# Changing a minibinder against CcmA, round by round

The target is the cell shape determination protein CcmA from a Halobacteriovoraceae bacterium.

Target sequence: MKESDFKSLNFTLLGKNSEYEGDLRISGDTVVNCRVKGTLTILDGAKLTLEREAFVEGSIYCQDIEIFGEVKGSISASGSMTVRASGRVSGIINAQNLSVYPGALLNIEGKAQDQTVS

Starting binder sequence: SKKRKKIFEEKKILKFGKATIEVDVERYVDEDGDHSVPLNFEIKDDNGDIDYVELNFDKDDPDILNIIIHSKGKEYVYPINLKQ

Predicted starting complex, target first:
Amino acid sequence: MKESDFKSLNFTLLGKNSEYEGDLRISGDTVVNCRVKGTLTILDGAKLTLEREAFVEGSIYCQDIEIFGEVKGSISASGSMTVRASGRVSGIINAQNLSVYPGALLNIEGKAQDQTVS
Amino acid sequence: SKKRKKIFEEKKILKFGKATIEVDVERYVDEDGDHSVPLNFEIKDDNGDIDYVELNFDKDDPDILNIIIHSKGKEYVYPINLKQ
Repeated sequence: MKESDFKSLNFTLLGKNSEYEGDLRISGDTVVNCRVKGTLTILDGAKLTLEREAFVEGSIYCQDIEIFGEVKGSISASGSMTVRASGRVSGIINAQNLSVYPGALLNIEGKAQDQTVS
Repeated sequence: SKKRKKIFEEKKILKFGKATIEVDVERYVDEDGDHSVPLNFEIKDDNGDIDYVELNFDKDDPDILNIIIHSKGKEYVYPINLKQ
């Protein structure tokens, strides 16, 4: 069993009714369902999911992100960004691909200069 | 933050079946010549006419913002020319 296989099994849940502030660097697939203020960085190309009660104010760095909650600030996603029906996103967005579901509200400034054709 | 000038603005309502897509797009250039594209975007779809919408800048013409409606396994492309 490779060291990288062990790291790919990492999972983090930031649950309801919590509040985090600062520079969070998280390895593995991550689910946020609480308030985060500052910088959220997801390592190793893992997926970030912001659940319905998530509120992130600041900067997000990740590969793939799926948003059911709210973001104010910036998102730099090296892969895909999906905003689901309950999602609310405002700020500066840099993503390879942006998918938006009915019900989502986006007030963004786009920086997706190179696109991947799906 | 740098001073910037608005060089494009369009408000567009796209109708797709009974659904509507409201797009408010602007384009700015700053003092260094860098461009930015503020976007307000909302899909109103009570009847499930739209599965999701994909947004990207056209790979052949970066002045074109593509709005790609995905519905029932088909794609419908609505380009916005940001140069006008």

All structures here, and every gain, loss or tie in binding, are computed rather than measured.

## Round 1

Q: Binder L39, in strand 3, forms a backbone hydrogen bond with target I108 and packs against it. What does L39K do?

A: Predicted affinity falls. Lysine keeps the backbone bond but loses the packing, and the pose shifts, separating binder V37 from target G110 and binder P38 from target E109. A charged side chain probably suits the hydrophobic I108 poorly.

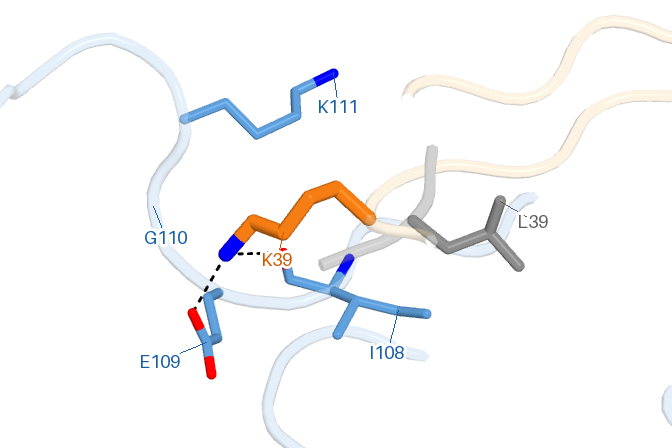
L39K near target I108, E109, G110 and K111, with the old binder overlaid on the new pose, the old side chain gray, the new one orange and target residues blue. The close-ups each come from a single predicted structure, whose polar contacts are dashed; the text follows the consensus of the predictions, so the two can differ.

## Round 2

Q: Binder F57, in strand 4, has no lasting contact with the target. How does F57L fare?

A: Predicted affinity holds steady. Leucine makes no lasting contact either, so the interface probably depends little on this side chain.

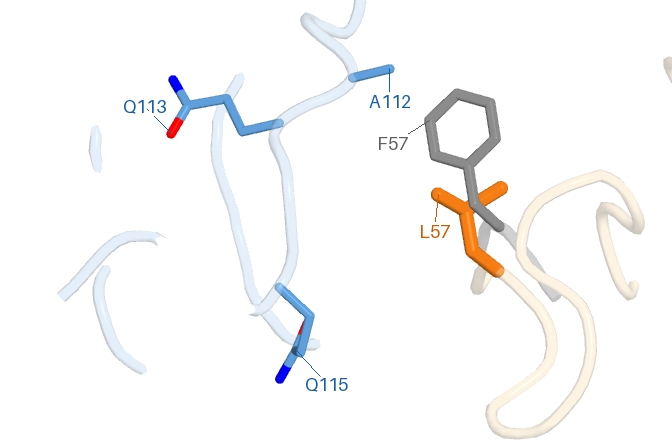
F57L with target A112, Q113 and Q115.

## Round 3

Q: Binder V37 bonds to target G110 backbone to backbone, loop residue I50 grazes target P102, and E54 hydrogen-bonds to and rests against target N97. What follows from V37A+I50T+E54L?

A: The design comes out far behind in the prediction, with no reliable binding arrangement. Leucine cannot reproduce the side-chain bond to N97, but any of these changes could be responsible.

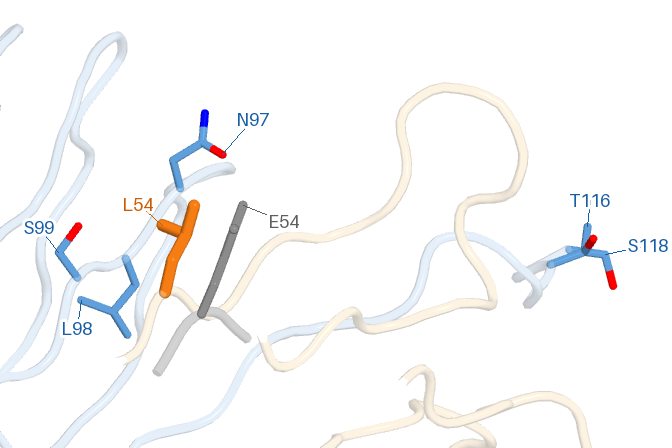
E54L with target N97, L98, S99, T116 and S118.

## Round 4

Q: Binder L55, in strand 4, meets target L98 through a backbone hydrogen bond and packing. What happens with L55V?

A: The prediction is essentially unchanged. Valine keeps both interactions, and binder N56 gains a hydrogen bond to the L98 backbone. This smaller, strand-friendly side chain seems sufficient to cover L98.

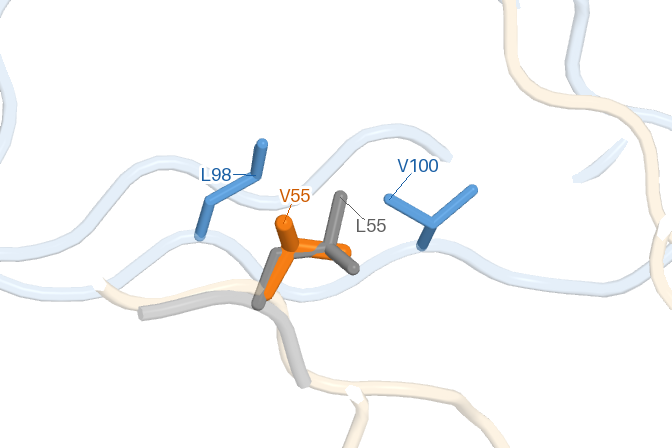
L55V with target L98 and V100.

## Round 5

Q: Binder P38 lies against target E109, F41 packs on target V100 and bonds to the target L106 backbone, and L55 pairs with target L98. How does P38Y+F41I+L55V compare?

A: It ties with the parent sequence in the prediction. Y38 trades E109 for packing and a hydrogen bond with target N107. I41 keeps the old contacts and adds packing on L106, while V55 still holds L98. Preserving hydrophobic cover probably helps, though gains and losses could cancel.

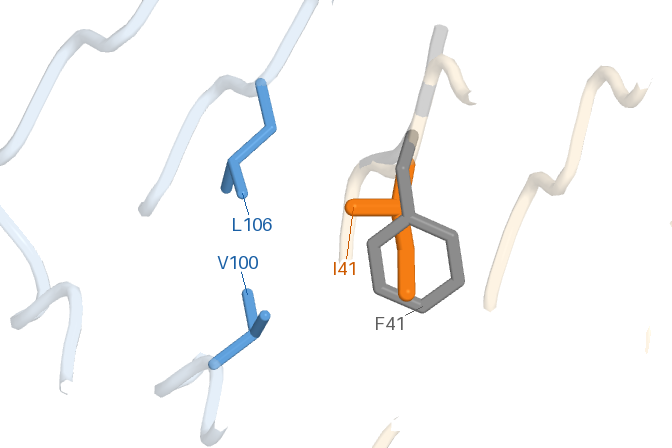
F41I with target V100 and L106.

## Round 6

Q: Binder N40, in strand 3, rests against target N107. What is the effect of N40R?

A: The change is predicted to boost binding and enters the parent sequence. Arginine only brushes target L105, L106 and N107, so the contacts do not explain the gain.

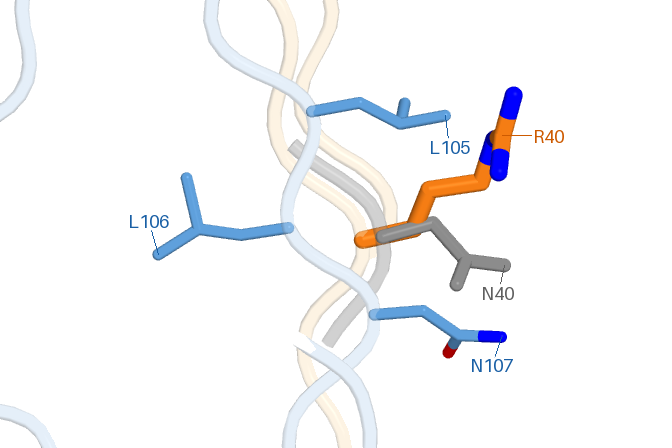
N40R with target L105, L106 and N107.

## Round 7

Q: Binder F41 covers target V100 and shares a backbone hydrogen bond with target L106. What does F41W do?

A: Predicted affinity falls sharply, and the complex cannot be modelled with confidence. Tryptophan may be too bulky for a space that accepts phenylalanine or isoleucine.

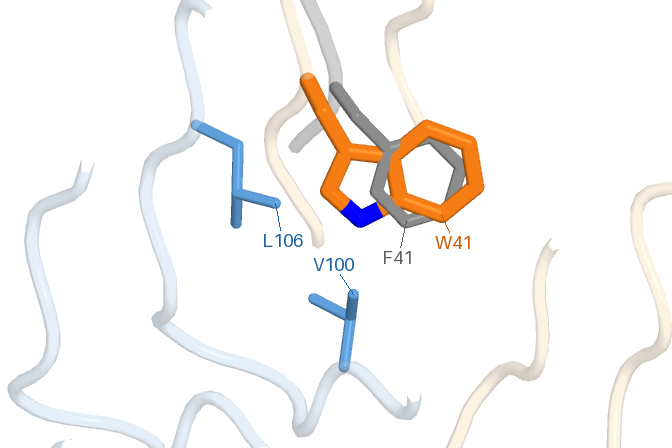
F41W with target V100 and L106.

## Round 8

Q: Binder E42 packs against target L105, while I68 in strand 5 and Y78 in strand 6 have no persistent target contact. How does E42Q+I68T+Y78R fare?

A: It comes out ahead in the prediction, and all three changes join N40R in the parent sequence. Q42 still packs on L105, and T68 and R78 make no lasting contact. Removing a charge beside a hydrophobic residue might help, but no single change can be credited.

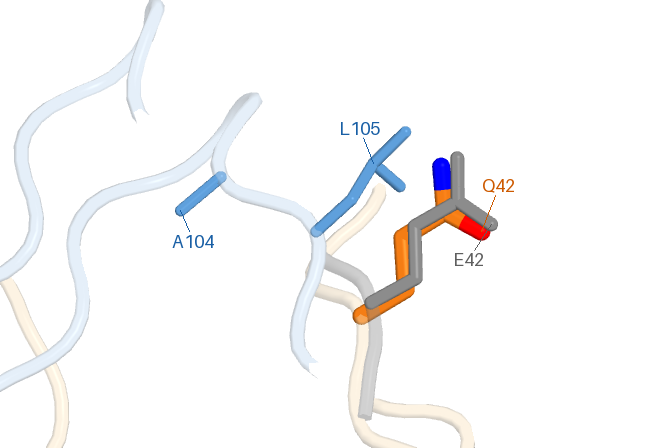
E42Q with target A104 and L105.

## Round 9

Q: Binder R40 now skims target L106 and N107. What happens on reverting it with R40N?

A: Predicted affinity is about the same, so R40 stays. Asparagine again packs on N107. The advantage of arginine in round 6 may therefore be fragile or depend on the surrounding sequence.

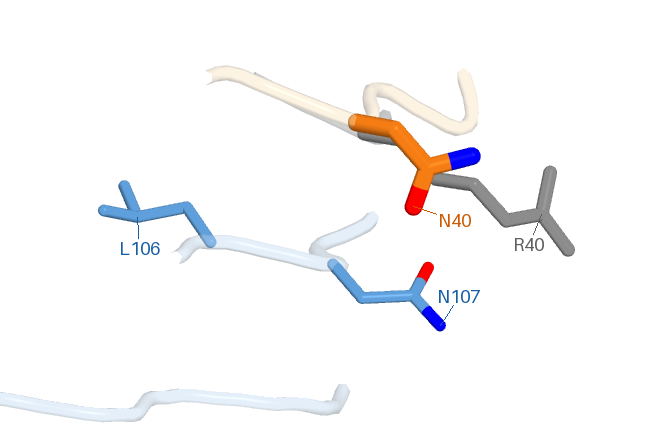
R40N with target L106 and N107.

## Round 10

Q: Binder I13, in strand 1, has no stable contact with the target. What comes of I13G?

A: The design comes out level in the prediction. Glycine makes no stable contact either, which probably explains the tie, though its effect on folding stability remains open.

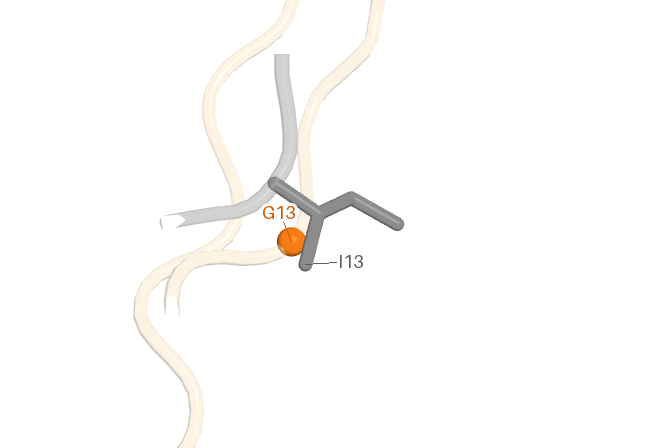
I13G, with no target residue close enough to draw.

## Round 11

Q: Binder H35 lightly touches target K111 and A112, Q42 packs on target L105, and loop residue P62 grazes target D114. What does H35D+Q42Y+P62D do?

A: Predicted affinity hardly moves. D35 brushes target G110, K111 and A112, D62 brushes A112, and Y42 spreads across target G103, A104 and L105. Binder E54 also regains its hydrogen bond to target N97. These positions appear tolerant, and the added contact brings no net benefit.

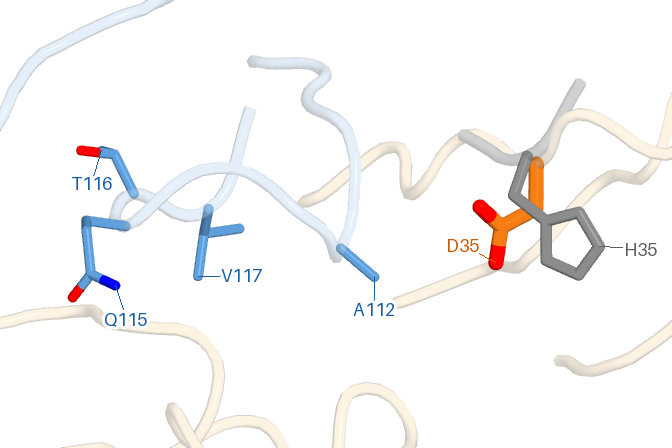
H35D with target A112, Q115, T116 and V117.

## Round 12

Q: In strand 3, binder P38, L39 and F41 pack on target E109, I108 and V100, respectively. How does P38K+L39F+F41Y compare?

A: Predicted affinity is much lower. K38 lies against E109 without forming a salt bridge. F39 stops packing on I108, and Y41 leaves V100 for target L106 and I108, while binder L55 picks up V100. The backbone bonds at 39 and 41 survive, suggesting poor side-chain fit, though the changes are not separated.

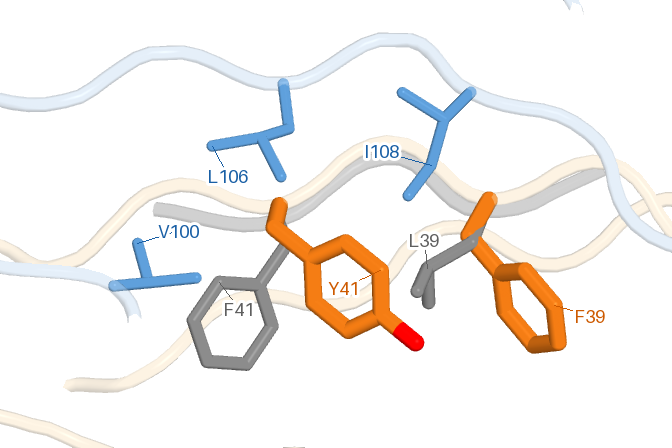
F41Y and L39F with target V100, L106 and I108.

## Round 13

Q: Binder I43 packs on target V100 and P102, V53 bonds to the V100 backbone, and L55 bonds to and covers target L98. What follows from I43M+V53I+L55N?

A: The combination is predicted to diminish binding greatly, and no dependable pose emerges. Placing polar asparagine against L98 is a plausible cause, but the other changes may contribute.

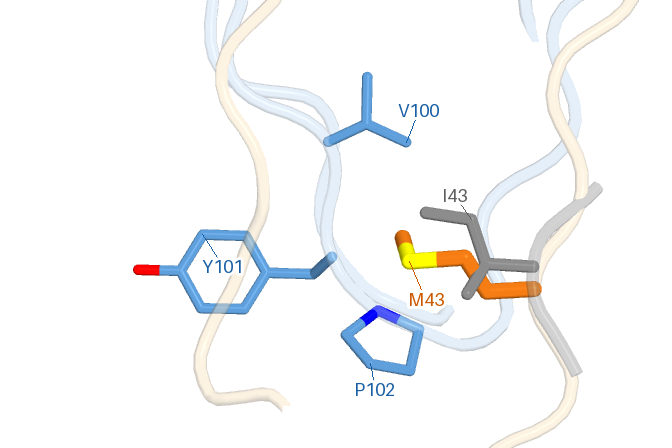
I43M with target V100, Y101 and P102.

## Round 14

Q: Binder S36 touches and hydrogen-bonds to target E109, F41 covers target V100, and L55 covers target L98. What is the effect of S36V+F41I+L55S?

A: Predicted affinity falls steeply. V36 touches E109 without the hydrogen bond, and S55 retains only its backbone bond to L98. A new salt bridge from binder D34 to target K111 does not compensate. I41 still packs on V100 and is tolerated in round 5, making the other changes likelier causes.

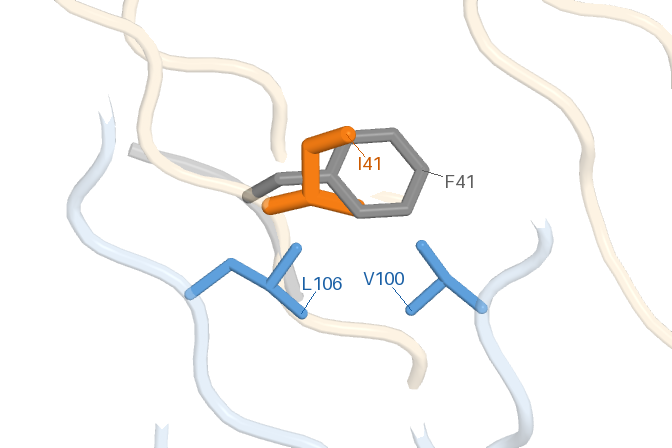
F41I with target V100 and L106.

## Round 15

Q: Binder R27, in strand 2, grazes target A112, P38 rests on target E109, and Y52, in strand 4, packs on target S99 and Y101. How does R27V+P38E+Y52V fare?

A: It lands far behind the parent sequence in the prediction. V27 has no lasting contact, V52 still meets S99 and Y101, and E38 presses a negative charge against E109. Repulsion is a likely contributor, although losing the broad tyrosine ring could also matter.

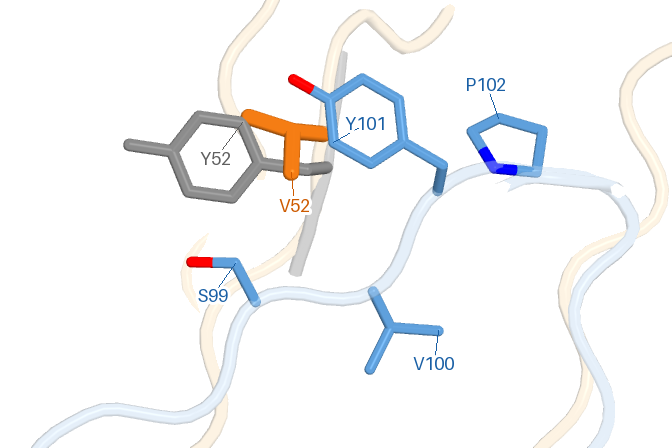
Y52V with target S99, V100, Y101 and P102.

## Round 16

Q: Binder H35 skims target K111 and A112, while L39 and L55 pack on target I108 and L98, respectively. What does H35D+L39V+L55A do?

A: Predicted affinity is far lower. D35 packs on A112, but V39 and A55 keep only their backbone bonds, and binder Y52 loses target S99. Since H35D is tolerated in round 11, the shortened hydrophobic side chains are the likelier cause.

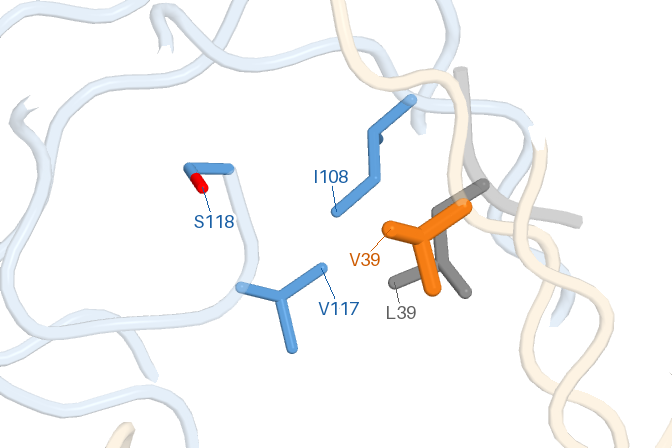
L39V with target I108, V117 and S118.

## Round 17

Q: Binder I43, in strand 3, sits against target V100 and P102. What happens with I43V?

A: No appreciable change in binding is predicted. Valine gives up V100, keeps P102 and forms a backbone hydrogen bond with target G103, which may offset the lost packing.

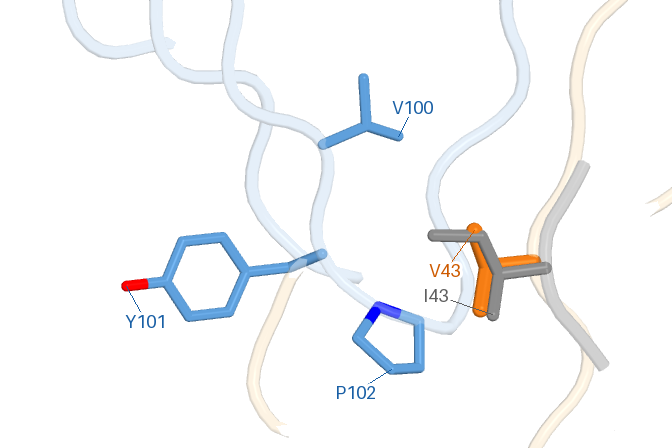
I43V with target V100, Y101 and P102.

## Round 18

Q: Binder L55 packs against target L98 and bonds to its backbone. How does L55F compare?

A: The change is predicted to diminish binding severely. F55 keeps both interactions and reaches target V100, while binder F41 gains packing on target L106 and binder E54 on target S99. These added contacts do not explain the loss, though the ring may crowd a space better suited to leucine or valine.

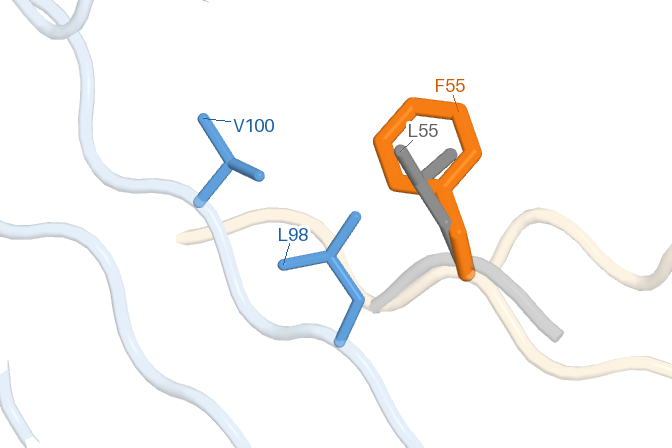
L55F with target L98 and V100.

## The final design and what the target wants

The best design overall comes from round 8 and carries N40R+E42Q+I68T+Y78R. Its modelled interface is confident, and its predicted affinity is much higher than that of the starting binder.

Final binder sequence: SKKRKKIFEEKKILKFGKATIEVDVERYVDEDGDHSVPLRFQIKDDNGDIDYVELNFDKDDPDILNITIHSKGKEYVRPINLKQ

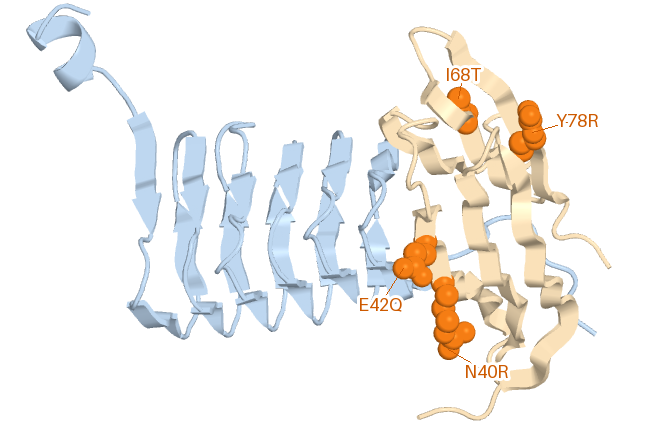
The whole final complex, with the target pale blue, the binder pale orange and side chains that differ from the start as orange spheres.

The predictions favor a binder whose strands pair with the target's backbone. In strand 3, binder V37, L39 and F41 bond to target G110, I108 and L106. In strand 4, binder V53 and L55 bond to target V100 and L98.

Backbone pairing alone appears insufficient, and the predictions also favor well-fitted hydrophobic side chains: leucine at binder position 39 against target I108, phenylalanine or possibly isoleucine at 41 against target V100, isoleucine or valine at 43 against target P102, and leucine or valine at 55 against target L98.

Around this core, the best design keeps binder Y52 on target S99 and Y101, D45 on target P102, and uncharged Q42 on target L105. Target E109 takes a salt bridge from binder R4 and a hydrogen bond from binder S36. Binder position 40 accepts arginine or asparagine.

The clearest changes to avoid, according to the predictions, are L39K, F41W and L55F. Evidence from combined changes also argues against small or polar residues at 55, valine or phenylalanine at 39, tyrosine at 41, losing the hydroxyl at 36, and placing a negative charge at 38 beside target E109.